Researcher: The target is Cmr5, a bacterial CRISPR type III-B protein: MIAGLEQGRARYAYDCARQGKELQASKEYKSYAKKIPTLIKTNGLGATVAFIAAKKKDDPNKKEYAYKLIYDQLTQWLVARGLVARGKELVDAIISLDSFSYRMVTVEVLALFKWVSRFAEGLIEGVADD

The starting nanobody, numbered sequentially along its chain, is: QVKLEESGGGSVQTGGSLRLTCAASGRTLSTLVVGWFRQAPGKEREFVSGINPFGDPTGYADSVKGRFTISRDNAKNTVDLQMNSLKPEDTAIYYCAAAYVNLKSWKPDYLNYWGQGTQVTVSS

This is the structural model for those sequences.
Amino acid sequence: MIAGLEQGRARYAYDCARQGKELQASKEYKSYAKKIPTLIKTNGLGATVAFIAAKKKDDPNKKEYAYKLIYDQLTQWLVARGLVARGKELVDAIISLDSFSYRMVTVEVLALFKWVSRFAEGLIEGVADD
Amino acid sequence: QVKLEESGGGSVQTGGSLRLTCAASGRTLSTLVVGWFRQAPGKEREFVSGINPFGDPTGYADSVKGRFTISRDNAKNTVDLQMNSLKPEDTAIYYCAAAYVNLKSWKPDYLNYWGQGTQVTVSS
């Protein structure tokens, strides 16, 4: 049971990192993904997701597309885990959580991005320019 | 990489129906938004319908509302477009396309993968 969930998390994270590798902004994706755990531990989940939501851009030619990809990857995983309702903006879903659910989602996002950051480091070469 | 392949095109008379299928190989569609576009001779490629990873339709072009239905089956790794009450103006090459991210605007430039297209011809 626990191994099965961790294996599924790692597989999803690997797919996330492979998507990140294919971006024009792949180096930015690596940089941003590696910073996510620290941002959460320092500022909390809600502030981190709000920051990503404010930065993301839909244009795949922009560096901030990497934030859009991360935002949507978080949304998909948390909906798949039944931790947030689908059809809601992720930031709205997060700020609506009670304290227990907020802590559970925080732990889940940290666990996911532990894998995403490791896979991005291994798959994506180079350093973001900014 | 995701390879997209359309099927189900062909010729039909006005009022008929066709079902298009977009199948993926290489990777699953389950994490992708998928859309159908079409291009009639001498016209620009236009958005027809889109669907998010959870199976919710995210839009229909006004010209097809009420007649076309988009759906997805993640177990089969497919996205379908059911086209009913077909009209001659629906004649076009239909393309399946996918993106990593949810789209507020279905601009062709925002799609990461495209199929090769399948011809739909609706005769009078």

Modeller: Nothing here is measured; all structures and effects on binding are computed predictions.

Researcher: What does D56Y+Y100I+K104N+Y110E do to the nanobody?

Modeller: On the target, CDR2's Asp56 forms a salt bridge with Arg86. In CDR3, Tyr100 lies against Gln19, Glu22, Leu23 and Leu69 and hydrogen-bonds to Glu22, Lys104 sits near the similarly charged Lys56, and Tyr110 covers the Asp58–Pro60 loop. The predicted effect is strongly negative, with no reliable pose. Losing the salt bridge and placing Glu110 beside target aspartates could both hurt. The start remains the working design.

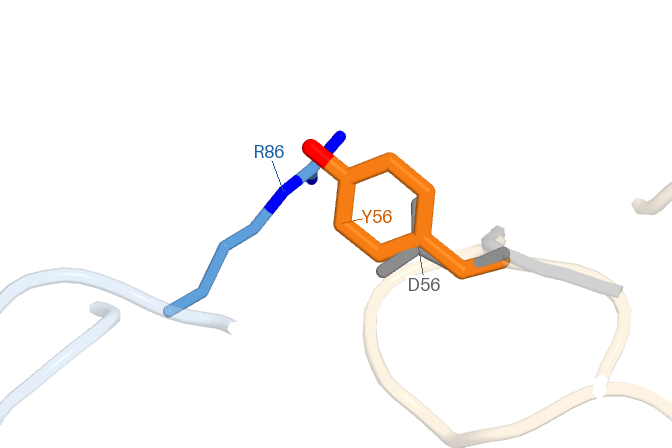
D56Y near target Arg86, laid onto the earlier pose, with the old side chain gray, the new orange and the target blue. These views use one predicted model apiece and draw its polar contacts as dashes; a bond that most other predictions lack is treated as absent in the text.

Researcher: And F54E+V101I?

Modeller: Phe54 rests on the target's Gln76, Val79 and Arg86, with a backbone hydrogen bond to Arg86; Val101 nestles against its Tyr65, Lys68 and Leu69. This design is far less likely to bind, by the model, and cannot be placed confidently. Glutamate may suit Val79 poorly, or isoleucine may crowd its site.

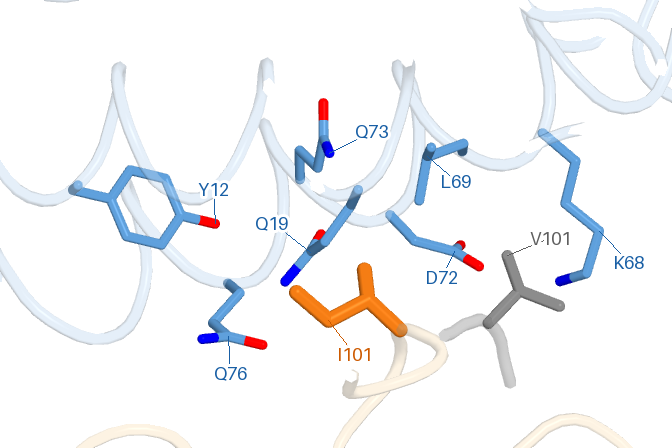
V101I among target Lys68, Leu69 and Asp72.

Researcher: What about Y100L+S105E+D109S, all in CDR3?

Modeller: Tyr100 has its broad contact around target Glu22, Ser105 has no steady partner, and Asp109 grazes target Pro60. The result is a better predicted binder and becomes the working design. Leu100 packs only against target Gln19. Asn102 gains packing on target Asp72, while Phe54 loses its backbone bond. The contacts don't clearly explain the gain, though removing Asp109's charge near the acidic loop may help.

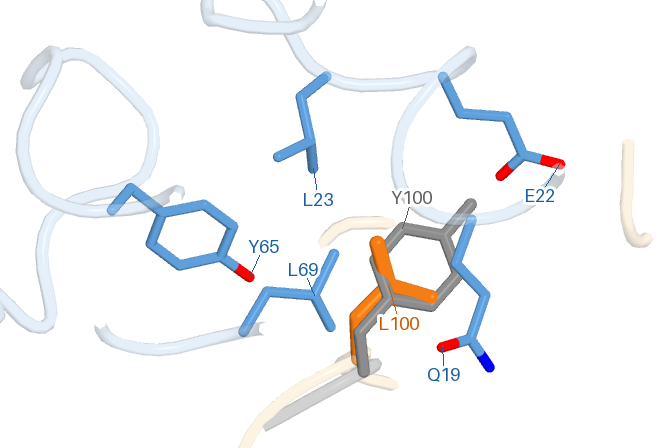
Y100L beside target Gln19, Glu22 and Leu23.

Researcher: How does L100S+N112F fare?

Modeller: Leu100 leans on target Gln19, and Asn112 hydrogen-bonds to target Tyr65. The design is predicted to bind much more weakly and has no dependable pose, so it is dropped. Serine offers little packing surface and phenylalanine cannot replace that hydrogen bond; either could be responsible.

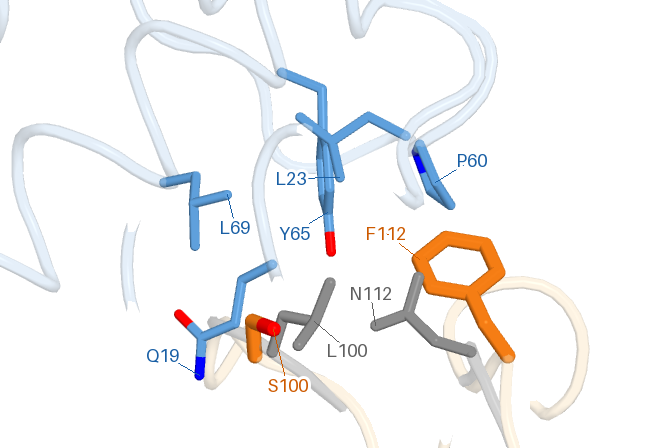
L100S+N112F laid onto the earlier pose, near target Gln19 and Tyr65.

Researcher: What happens with L100Y+V101G+S109E?

Modeller: On the target, Leu100 meets Gln19, Val101 meets Tyr65, Lys68 and Leu69, and Ser109 brushes Pro60. The predicted effect is negative. Tyr100 recovers broad packing and its bond to Glu22, and adds a backbone bond to Lys68, but Gly101 only skims the surface and Asn102 stops packing on Asp72. Losing valine's side chain plausibly outweighs tyrosine's gains, though position 109 is also acidic again.

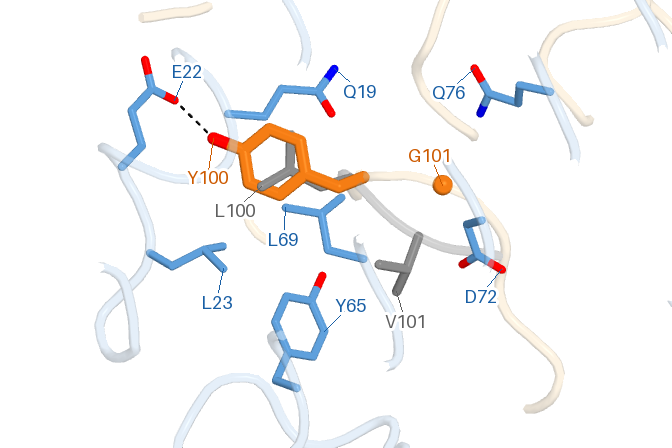
L100Y+V101G near target Gln19, Glu22, Tyr65 and Leu69.

Researcher: And G26Y+R27E+V101H+K104Y?

Modeller: In CDR1, Gly26 has no stable contact, while Arg27 lies against target Arg18 and pairs with target Glu22. Val101 occupies the patch at target Leu69, and Lys104 neighbours target Lys56. This is a far poorer predicted binder, without a credible pose. Glu27 would face a like charge in Glu22, and histidine may be too bulky and polar for valine's place.

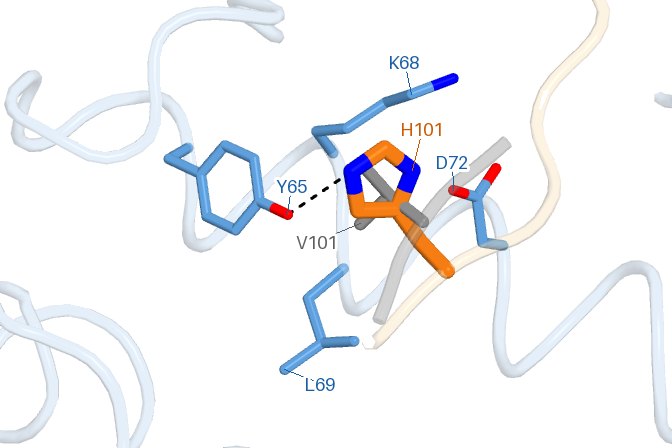
V101H beside target Tyr65, Lys68, Leu69 and Asp72.

Researcher: What of R27Y+T31S+L32F, within CDR1?

Modeller: Arg27 makes its salt bridge, Thr31 hydrogen-bonds to target Gln19 and through backbone to target Gln76, and Leu32 grazes Gln19. By the model, binding is much less likely. Tyr27 and Ser31 only brush their former partners, and Phe32 finds none. Losing CDR1's polar anchors probably accounts for it, and the working design stands.

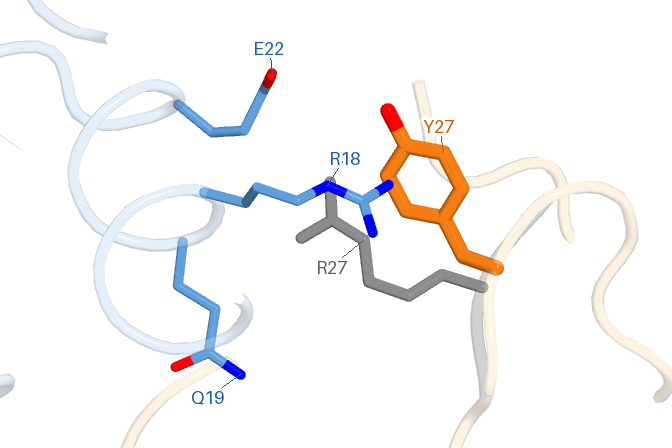
R27Y near target Arg18, Gln19 and Glu22.

Researcher: What does P53I+A99S do?

Modeller: Pro53, in CDR2, rests on target Gln76; Ala99, in CDR3, has no regular partner. The design is predicted to bind more tightly, and both changes carry forward. Ile53 still meets Gln76, and Ser99 just reaches target Tyr65. Yet Thr31 loses its bond to Gln19, and Phe54 and Asn102 lose some packing, so the contacts leave the improvement unexplained.

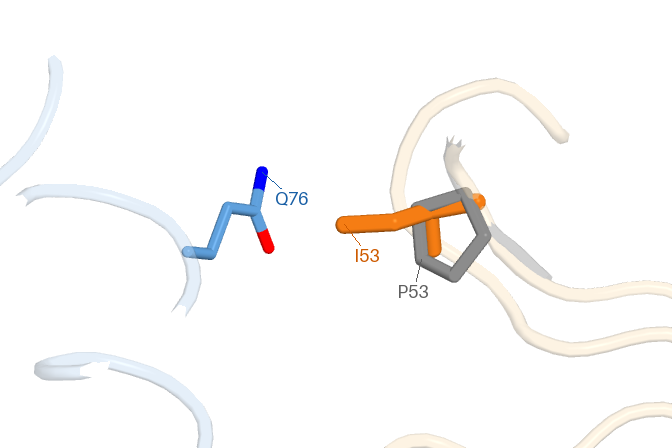
P53I beside target Gln76.

Researcher: And S99A+L100Y+V101T+E105S?

Modeller: On the target, Ser99 skims Tyr65, Leu100 contacts Gln19, Val101 sits against Tyr65, Lys68 and Leu69, and Glu105 holds nothing steadily. The predicted effect is strongly negative. Even so, Tyr100 regains its original contacts, Thr101 keeps valine's packing and bonds to Tyr65, and the nanobody's Gln1 and Thr31 gain hydrogen bonds. Burying a hydroxyl at 101 might be costly, but the other changes, all reversions, could also contribute.

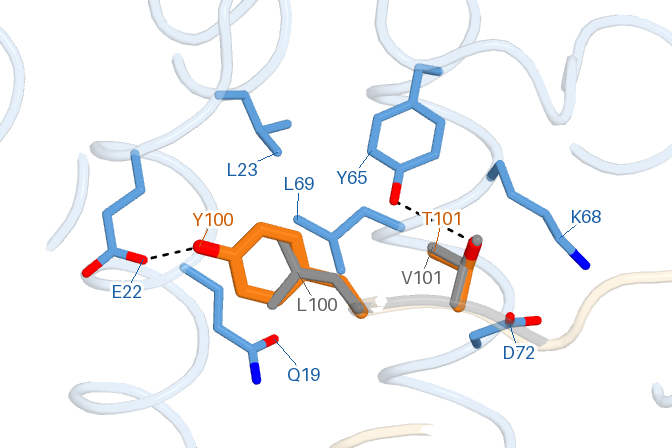
V101T+L100Y near target Glu22, Tyr65, Lys68 and Leu69.

Researcher: How about R27K+S99E+L103T?

Modeller: Arg27 pairs with target Glu22, while Ser99 and Leu103 lightly touch the target's Tyr65 and Asp58 respectively. The design is a much poorer predicted binder, with no trustworthy pose. Lysine keeps the charge but may lack arginine's hydrogen-bonding geometry; alternatively, Glu99 may fit badly at the base of CDR3.

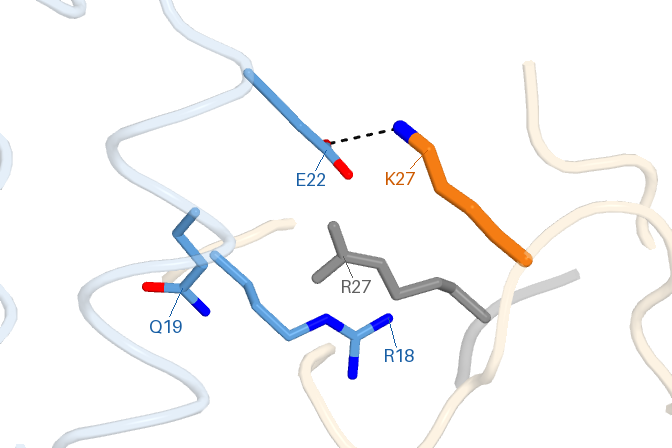
R27K beside target Arg18, Gln19 and Glu22.

Researcher: And R27L+V101N+S109R+Y110N?

Modeller: On the target, Arg27 holds Glu22, Val101 covers the Leu69 patch, Ser109 grazes Pro60 and Tyr110 spans Asp58–Pro60. Binding is predicted to be far weaker, and no convincing pose emerges. A salt bridge, a nonpolar side chain and an aromatic ring go together, so the cause cannot be narrowed down.

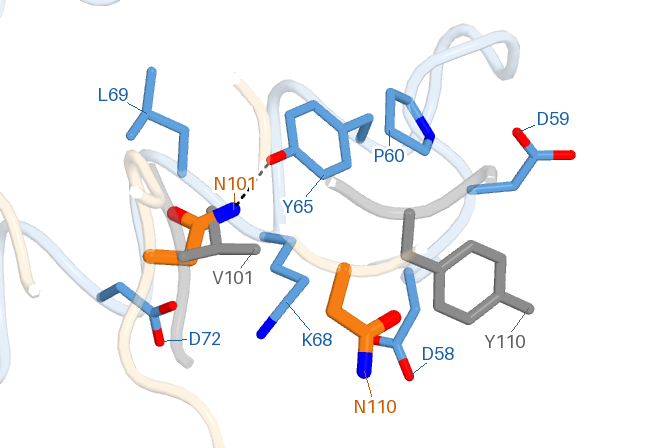
V101N+Y110N near target Asp58, Pro60, Tyr65 and Leu69.

Researcher: What follows from F54I+D56T+L103I?

Modeller: On the target, Phe54 lies against Val79 and Arg86, Asp56 pairs with Arg86, and Leu103 brushes Asp58. This design is less likely to bind, by the model, and is set aside. Ile54 keeps only Arg86, Thr56 and Ile103 have no steady partners, and Ile53 leaves Gln76. CDR2 probably loosens without its ring and negative charge.

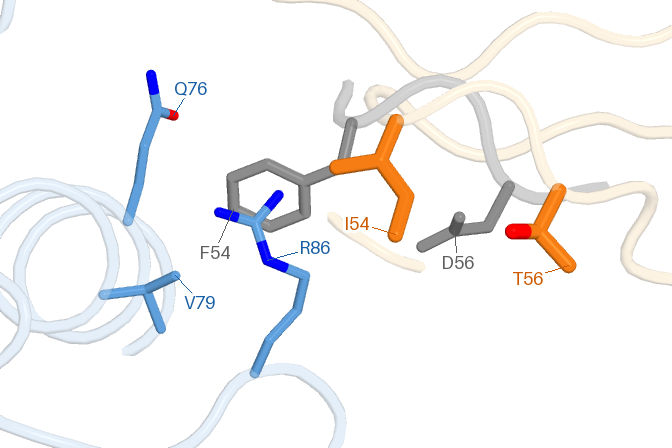
F54I+D56T near target Gln76, Val79 and Arg86.

Researcher: What about L29I+L32Y+V33A+I53S?

Modeller: Leu29, Leu32 and Val33 in CDR1 have no lasting target contacts here, and Ile53 rests on target Gln76. The predicted effect is positive, making this the working design. Ser53 hydrogen-bonds to Gln76, Thr31 and Phe54 pack against it again, and Tyr32 grazes target Gln19. A small hydroxyl side chain may suit the glutamine and let neighbours approach, although the CDR1 changes could share the credit.

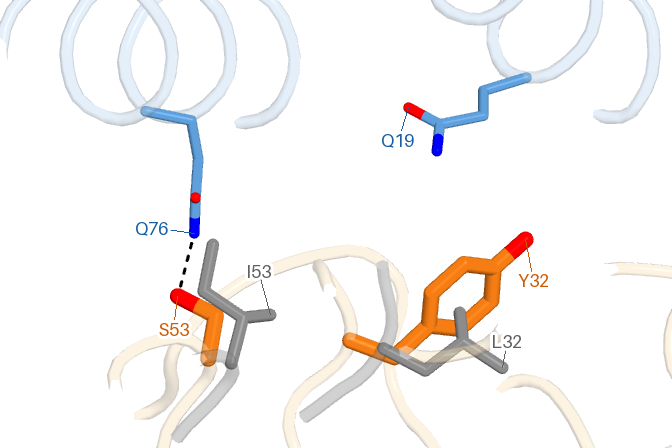
I53S+L32Y beside target Gln76 and Gln19.

Researcher: And N102T+Y110W+Y113N?

Modeller: On the target, Asn102 makes backbone hydrogen bonds with Lys68 and Asp72, Tyr110 covers Asp58–Pro60, and Tyr113 bonds to Glu22. The design is predicted to bind more weakly. Thr102 and Trp110 preserve their predecessors' contacts, and Leu103 settles against Asp58. However, Asn113 no longer reaches Glu22 and Asn112 loses Tyr65, which probably explains the decline.

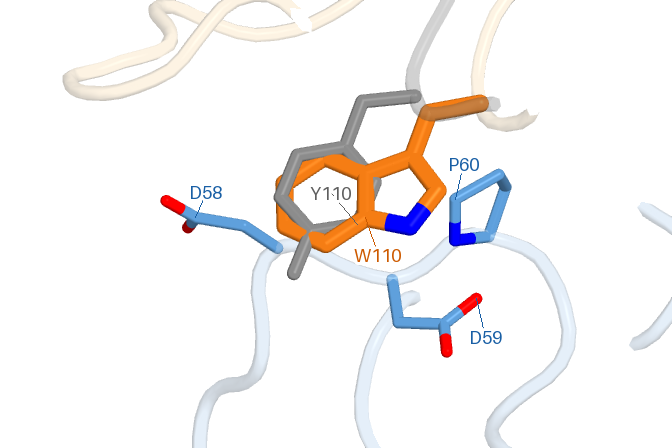
Y110W against target Asp58, Asp59 and Pro60.

Researcher: What does T31L+S53H+L103H do?

Modeller: Thr31 packs against target Gln76, Ser53 hydrogen-bonds to it, and Leu103 skims target Asp58. This is a poorer predicted binder. Leu31 only brushes the target's Ile2 and Gln19, and His53 meets Gln76 without the hydrogen bond. His103 bonds to Asp58, but Tyr110 loses Pro60. Larger side chains may disturb the fit around Gln76.

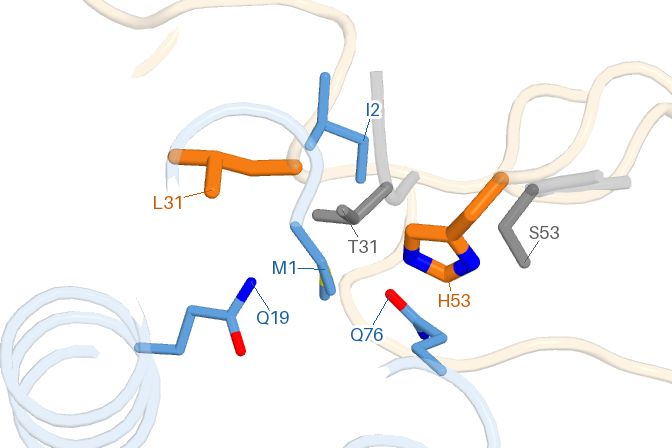
S53H+T31L near target Gln76, Gln19 and Ile2.

Researcher: Which design is best overall?

Modeller: The one carrying L29I+L32Y+V33A+P53S+A99S+Y100L+S105E+D109S relative to the start. It is a far better predicted binder, with a confidently modelled interface: QVKLEESGGGSVQTGGSLRLTCAASGRTISTYAVGWFRQAPGKEREFVSGINSFGDPTGYADSVKGRFTISRDNAKNTVDLQMNSLKPEDTAIYYCAASLVNLKEWKPSYLNYWGQGTQVTVSS

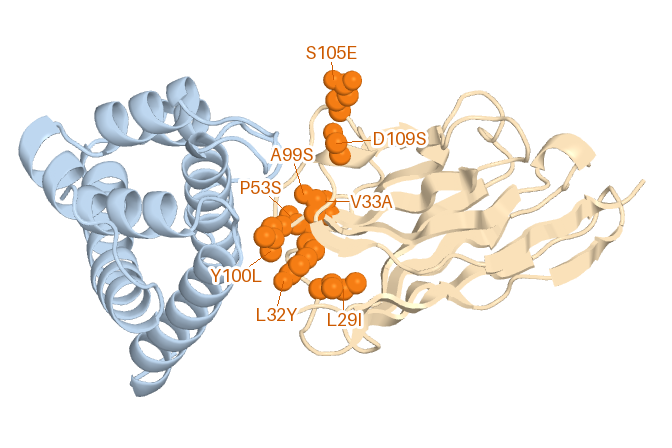
The final complex, with the target pale blue, the nanobody pale orange and side chains differing from the start as orange spheres.

Researcher: What does this target want from a binder?

Modeller: The predictions favor Arg27 and Tyr113 facing the target's Glu22, and acidic Asp56 facing its Arg86. They favor small hydroxyl side chains at 31 and 53 around target Gln76, with aromatic Phe54 extending across Val79 and Arg86. In CDR3, they favor Leu100 on target Gln19, compact nonpolar Val101 against Tyr65, Lys68 and Leu69, backbone bonds from position 102 to Lys68 and Asp72, an aromatic at 110 over Asp58–Pro60, and Asn112 bonding to Tyr65.

They argue against replacing Arg27 or Val101, even conservatively, stripping CDR2 of its ring and charge, or adding contacts at the expense of these anchors. Every change came with others, so each preference is an inference.